# Changing a nanobody against a DUF2764 protein

The target is a DUF2764 domain-containing protein. Its site is a mostly helical surface that mixes charged, polar and hydrophobic side chains.

Target sequence: MDKYYFLVAELPTLFFDREPEVTIEYFLSETEKWMSSRDFQILSQVDINNYLTKPQNPRVLRDFQQFESALRTDLARFREAQKQKTDYKPASIPQSLIKEGNPLEIEIKLLELRWKLLDEMQREHHFDLAYLILYYLKLQILQRYMSFSKEKGMEKFQKLYEVIYESGDRKDNGN

Starting nanobody: DVQLQASGGGSVQAGGSLRLSCVASQNDAAIQMDGWYRQVPGSQRERVALITPATKHYAGSVEGRFTISRDNAKNSIYLQMNNLKPEDSAVYYCRALGDNPYWGQGTQVTVSS

All structures and outcomes here are computed, not measured. Residues are numbered sequentially along each chain, not by an antibody scheme.

In the starting model, the nanobody's CDR2 loop lies against target residues including L28, S44 and Q45, while CDR3 meets target S37, R38, F40 and Q41. Target E32 forms salt bridges with binder R47 and R95 and a hydrogen bond with binder Y37. Each variant is made from the current lead and compared with it, beginning with this design.

## P53Q + L97H

Binder P53 in CDR2 rests against target Q45 and D47, and binder L97 in CDR3 against target F40 and Q41. Does P53Q + L97H help or hurt?

It is predicted to hurt, so neither change is kept. The variant has no reliable modelled pose, and either change could be responsible.

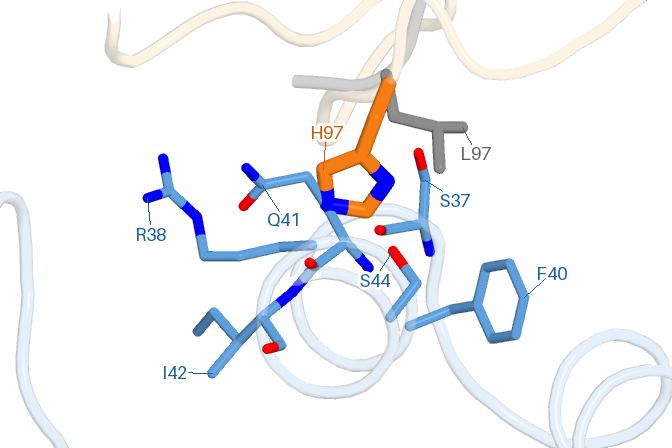
L97H, overlaid on the earlier pose near target F40 and Q41, with the old side chain gray, the new one orange and target residues blue. Dashes in these pictures mark polar contacts in a single prediction; a bond that most other predictions lack is treated as absent in the text.

## P101D

Binder P101 in CDR3 only grazes target S37. Would P101D hurt how the nanobody sticks?

Yes, predicted binding falls sharply, and proline stays. The complex is too uncertain to interpret, though a negative charge may be poorly tolerated here.

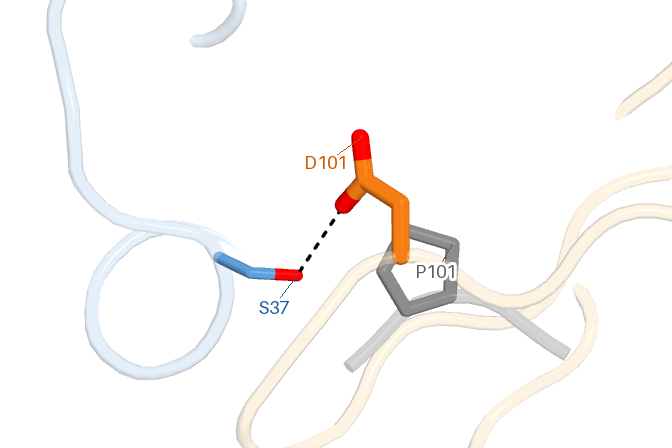
P101D beside target S37.

## P53I + P101S

Binder P53 contacts target Q45 and D47, while binder P101 skims target S37. Does P53I + P101S compromise recognition?

Yes, predicted recognition is badly compromised, and the starting design remains the current lead. No dependable pose emerges, and the effects of the branched isoleucine and polar serine cannot be separated.

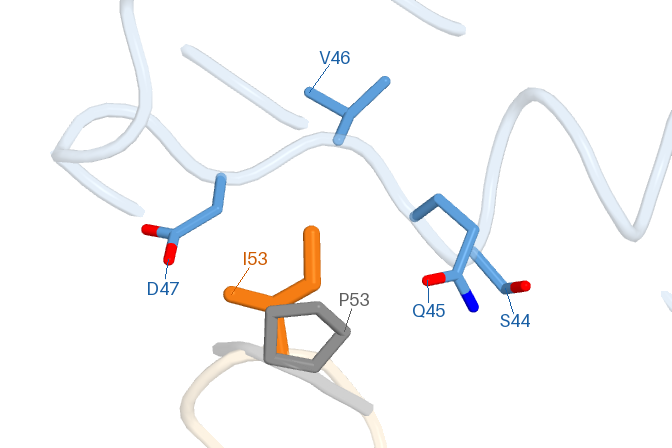
P53I, overlaid on the earlier pose near target S44, Q45 and D47.

## G98A

Binder G98 in CDR3 hydrogen-bonds through its backbone to target S37. Which direction does binding move with G98A?

Downward, in the prediction, so glycine stays. The new contacts are uncertain, but the loop may need a backbone shape, or a close approach, that only glycine readily allows.

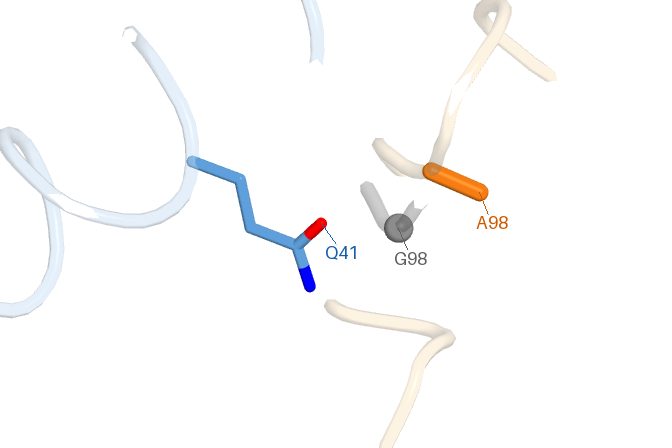
G98A beside target Q41.

## P53A

The ring of binder P53 still lies against target Q45 and D47. So if we introduce P53A, does binding go down?

No, it is predicted to go up, and this variant becomes the current lead. A53 keeps the contact with target Q45 and makes a hydrogen bond, backbone to backbone, with target S44. Proline lacks a backbone NH, so supplying one behind a small side chain plausibly explains the gain. Elsewhere, the backbone of binder N100 bonds to target S37, while binder Q32 and T55 ease away from target Q45 and I24, respectively.

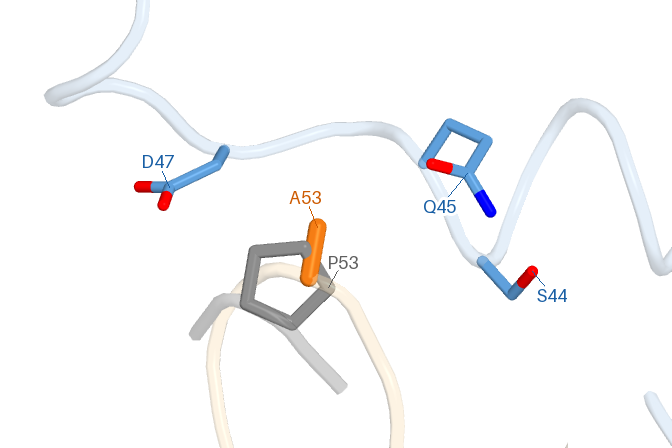
P53A beside target S44, Q45 and D47.

## D99F

Binder D99 in CDR3 forms a salt bridge with target R38. Is the D99F variant better, worse or the same as the current lead?

Worse, by prediction, and it is dropped. Phenylalanine merely brushes target S37 and R38, and binder N100 loses its bond to S37. The ring probably offers too little packing to replace the charge pair.

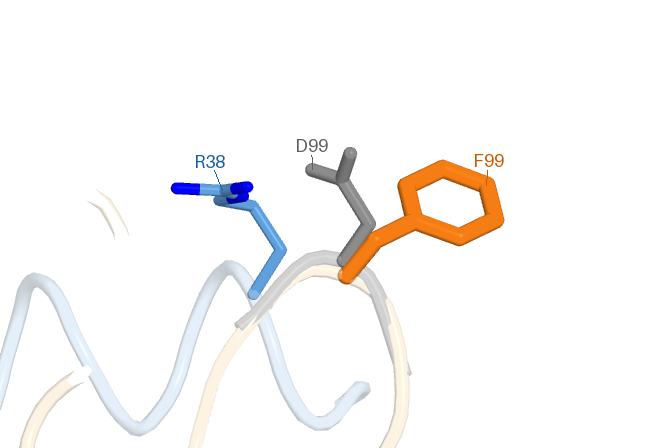
D99F beside target R38.

## G98R

In the current lead, the backbone of binder G98 bonds to target S37 and to the backbone of target R38. Does G98R help or hurt?

It hurts predicted binding and is set aside. R98 keeps the bond to S37 but loses the one to R38, and binder N100 lets go of S37. New hydrogen bonds from binder Q32 to target S44 and Q45 apparently do not compensate. With both alanine and arginine disfavored, the loop seems to depend on glycine itself.

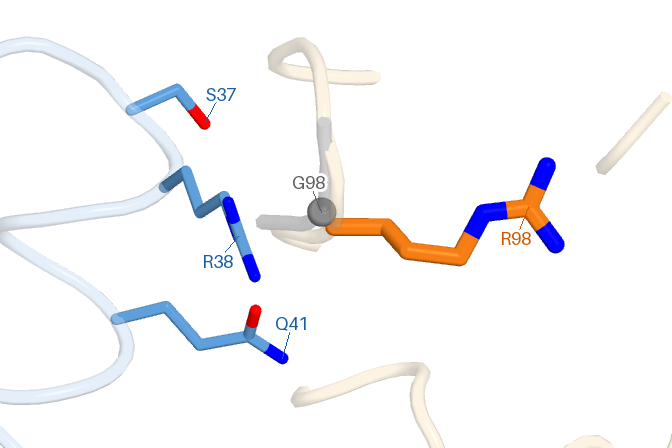
G98R near target S37, R38 and Q41.

## A30D + N100G

Binder A30 in CDR1 and N100 in CDR3 make backbone hydrogen bonds to target Q41 and S37, respectively. Would A30D + N100G weaken the nanobody's hold?

No, little effect is predicted, and the current lead stands. Both bonds survive, as backbone bonds often can when side chains change. D30 adds a backbone bond to target R38 and binder L97 meets target S37, without evident benefit.

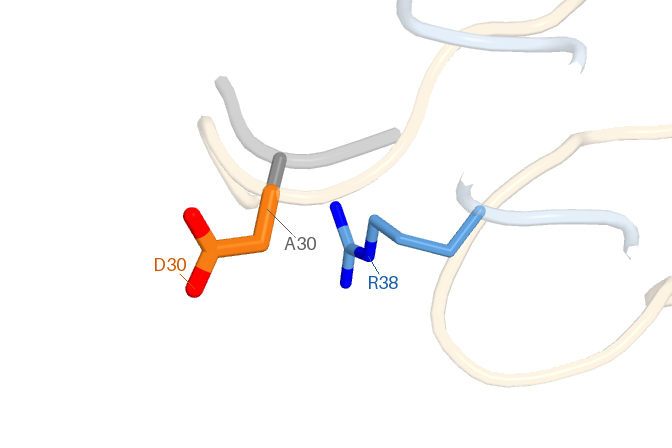
A30D beside target R38.

## H57I + P101A

Binder H57 in CDR2 leans on target E25 and L28, and binder P101 has only a glancing contact with target S37. Does H57I + P101A compromise recognition?

No, predicted recognition improves greatly, and both changes join P53A in the current lead. I57 touches the same target residues, perhaps suiting hydrophobic L28 better. A101 gains a backbone hydrogen bond to target S37, plausibly through its newly available NH, while binder G98 and N100 lose theirs. Binder L50 also settles against target E32. Neither change is tested alone, so the credit belongs to the pair.

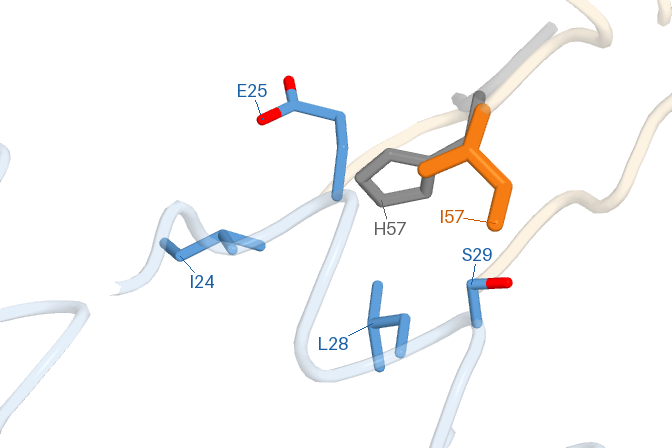
H57I near target I24, E25, L28 and S29.

## I51V

Binder I51 in CDR2 makes no consistent contact with the target. Which way does binding move with I51V?

Nowhere; the prediction stays flat, and isoleucine is retained. Valine makes no lasting contact either, so the trimmed carbon probably matters little to the interface.

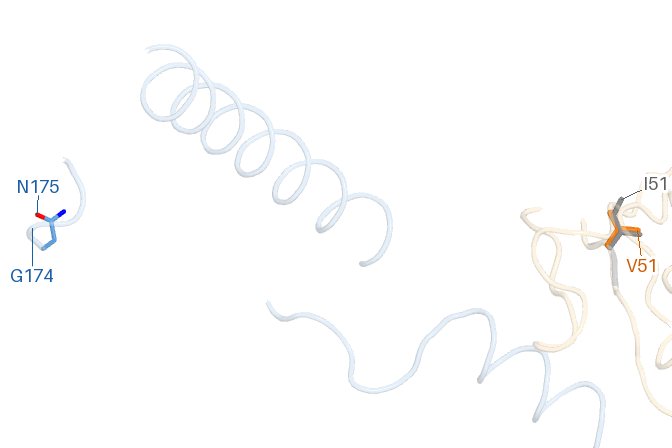
I51V with target G174 and N175.

## T55H

Binder T55 in CDR2 only just reaches target I24, L28 and Y136. If we introduce T55H, does binding drop?

No, modelled binding rises, and T55H is carried forward. Histidine nestles against target I24, L28, Y136 and Q140 and hydrogen-bonds to Y136 and Q143. Its ring appears to fill space that threonine leaves open, offering a flat face to the hydrophobic residues and nitrogens to the polar ones.

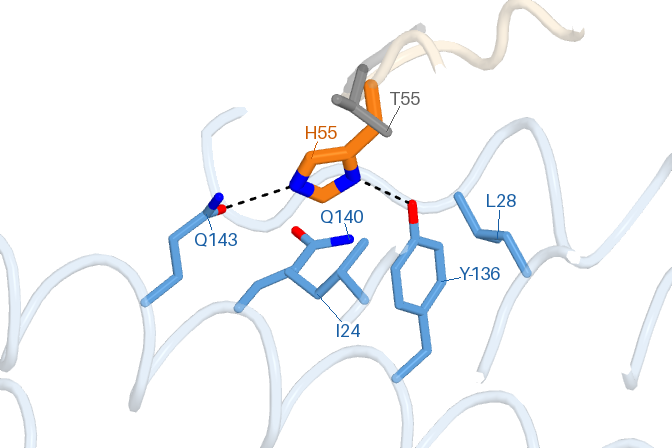
T55H among target I24, L28, Y136, Q140 and Q143.

## A54H

Next door in CDR2, binder A54 rests on target D47. Is the A54H variant better, worse or the same?

It is predicted to be worse, so alanine stays. H54 touches target D47 and Q140, but binder H55 loses its hydrogen bond to target Y136 and its packing against Y136 and Q140. The neighboring rings probably compete for room.

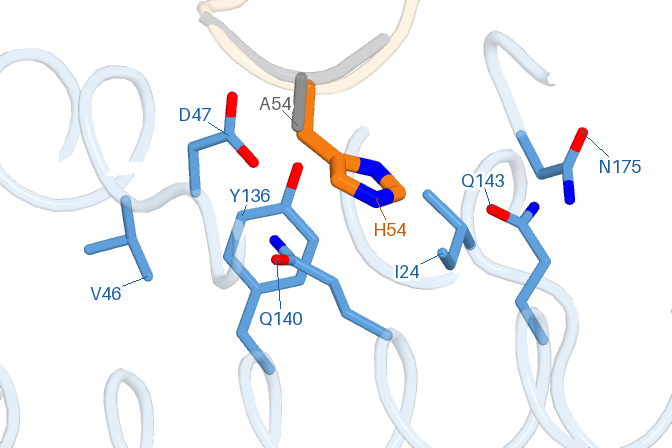
A54H near target D47, Y136, Q140 and Q143.

## A29V

Binder A29 in CDR1 has no persistent target contact. Does A29V help or hurt?

Neither, according to the prediction, and it is not kept. Valine also stays off the target, which likely explains the result, although binder Q32 picks up a hydrogen bond to target Q45.

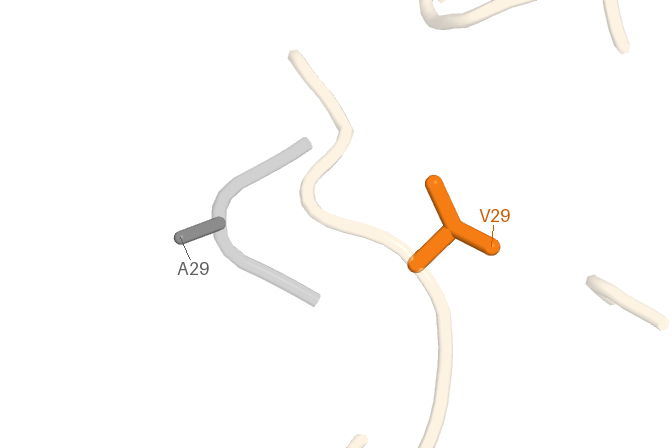
A29V, with the old binder overlaid on the new pose and no target residue near enough to draw.

## T52Y

Binder T52 in CDR2 sits against target L28 and S44. Would T52Y hurt how the nanobody sticks?

Yes, it is predicted to hurt a great deal, and threonine stays. The variant cannot be placed reliably on the target. A reasonable guess is that tyrosine is too large for this spot.

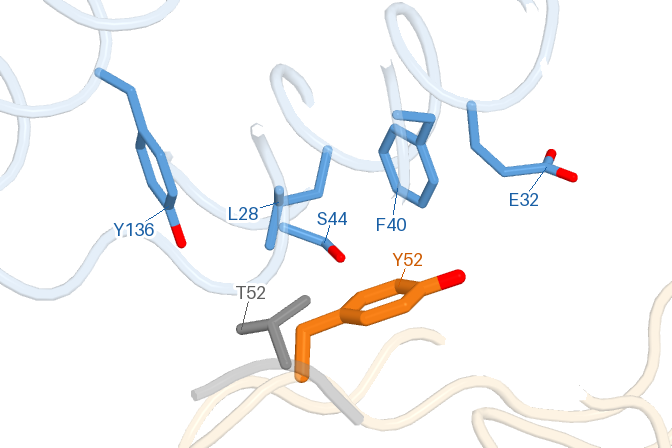
T52Y near target L28, E32, F40, S44 and Y136.

## A53N + I57K

Binder A53 bonds to the backbone of target S44 and touches Q45, while binder I57 lies against target E25 and L28. Does A53N + I57K compromise recognition?

Yes, predicted recognition suffers severely, and both changes are discarded. N53 keeps alanine's contacts and adds a hydrogen bond to the backbone of target Q45. K57 touches target E25 and S29 but leaves L28, and it forms no salt bridge. Binder Q32 gains a bond to target Q45, while binder A30 and R47 lose hold of target Q41 and S29, respectively. Lost hydrophobic contact with L28 is a plausible cause, but the asparagine may contribute.

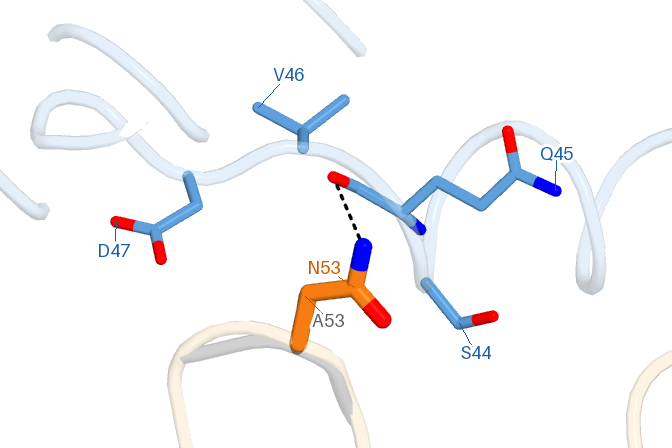
A53N beside target S44, Q45, V46 and D47.

## L50K

Binder L50 in CDR2 presses against target E32 and F40. Which direction does binding move with L50K?

Steeply downward in the prediction, so leucine stays. Lysine forms a salt bridge with target E32 but gives up F40, and binder D34 ends up near the like-charged E32. Binder R47, H55 and R95 also lose packing against target S29, L28 and E32, respectively. Since E32 already has arginine partners, another positive charge probably adds less than the lost packing costs.

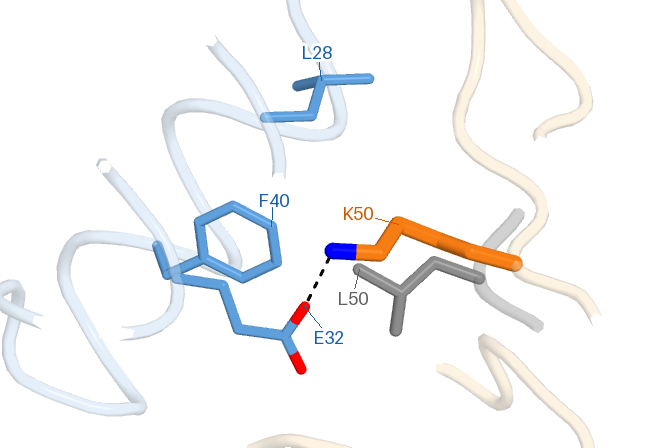
L50K near target L28, E32 and F40.

## L97Q

Binder L97 in CDR3 lies across target S37, F40 and Q41. Is the L97Q variant better, worse or the same?

About the same in predicted binding, so the current lead stands. Glutamine still touches target S37 and Q41 and hydrogen-bonds to S37, but it leaves F40, and binder A30 loses its bond to Q41. The gains and losses seem to cancel.

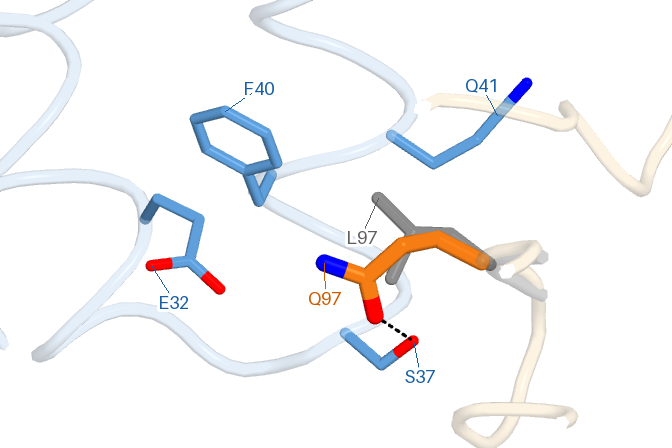
L97Q near target S37, F40 and Q41.

## The final design and what the target favors

The best design carries P53A + T55H + H57I + P101A. It is predicted to bind far better than the start, with a confidently modelled interface.

Final sequence: DVQLQASGGGSVQAGGSLRLSCVASQNDAAIQMDGWYRQVPGSQRERVALITAAHKIYAGSVEGRFTISRDNAKNSIYLQMNNLKPEDSAVYYCRALGDNAYWGQGTQVTVSS

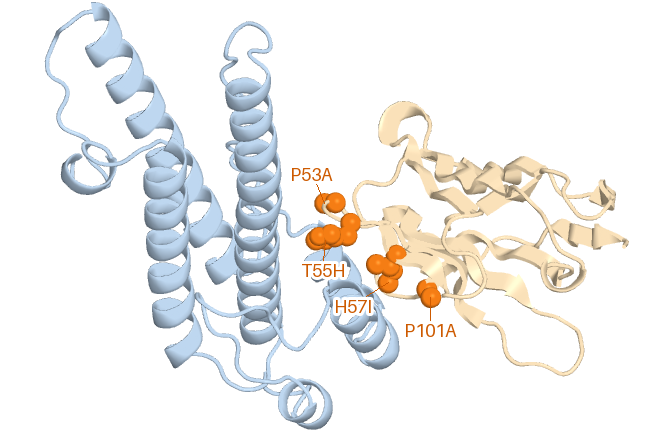
The final complex, with the target pale blue, the binder pale orange and the side chains that differ from the start as orange spheres.

In CDR2, the predictions favor hydrophobic L50 against target F40, compact T52 against target L28 and S44, and a small residue with a backbone NH at 53 to meet S44. A small A54 appears to leave room for H55, whose polar ring engages target Y136, Q140 and Q143. Isoleucine at binder position 57, beside target L28, is favored together with alanine at 101, whose backbone bonds to target S37.

In CDR3, they favor glycine at 98 and an acidic D99 facing target R38, while position 97 accepts leucine or glutamine. Binder Y37, R47 and R95 engage target E32 in both the starting and final models, though no variant tests them. Modest changes at binder positions 29 and 51 make little predicted difference.

The predictions argue against bulky rings at binder positions 52, 54 and 99, a side chain at 98, lysine at 50 and aspartate at 101. Larger residues at 53 and lysine at 57 are also suspect, though they appear only in paired changes. A new contact is most promising when it fills open space without displacing its neighbors.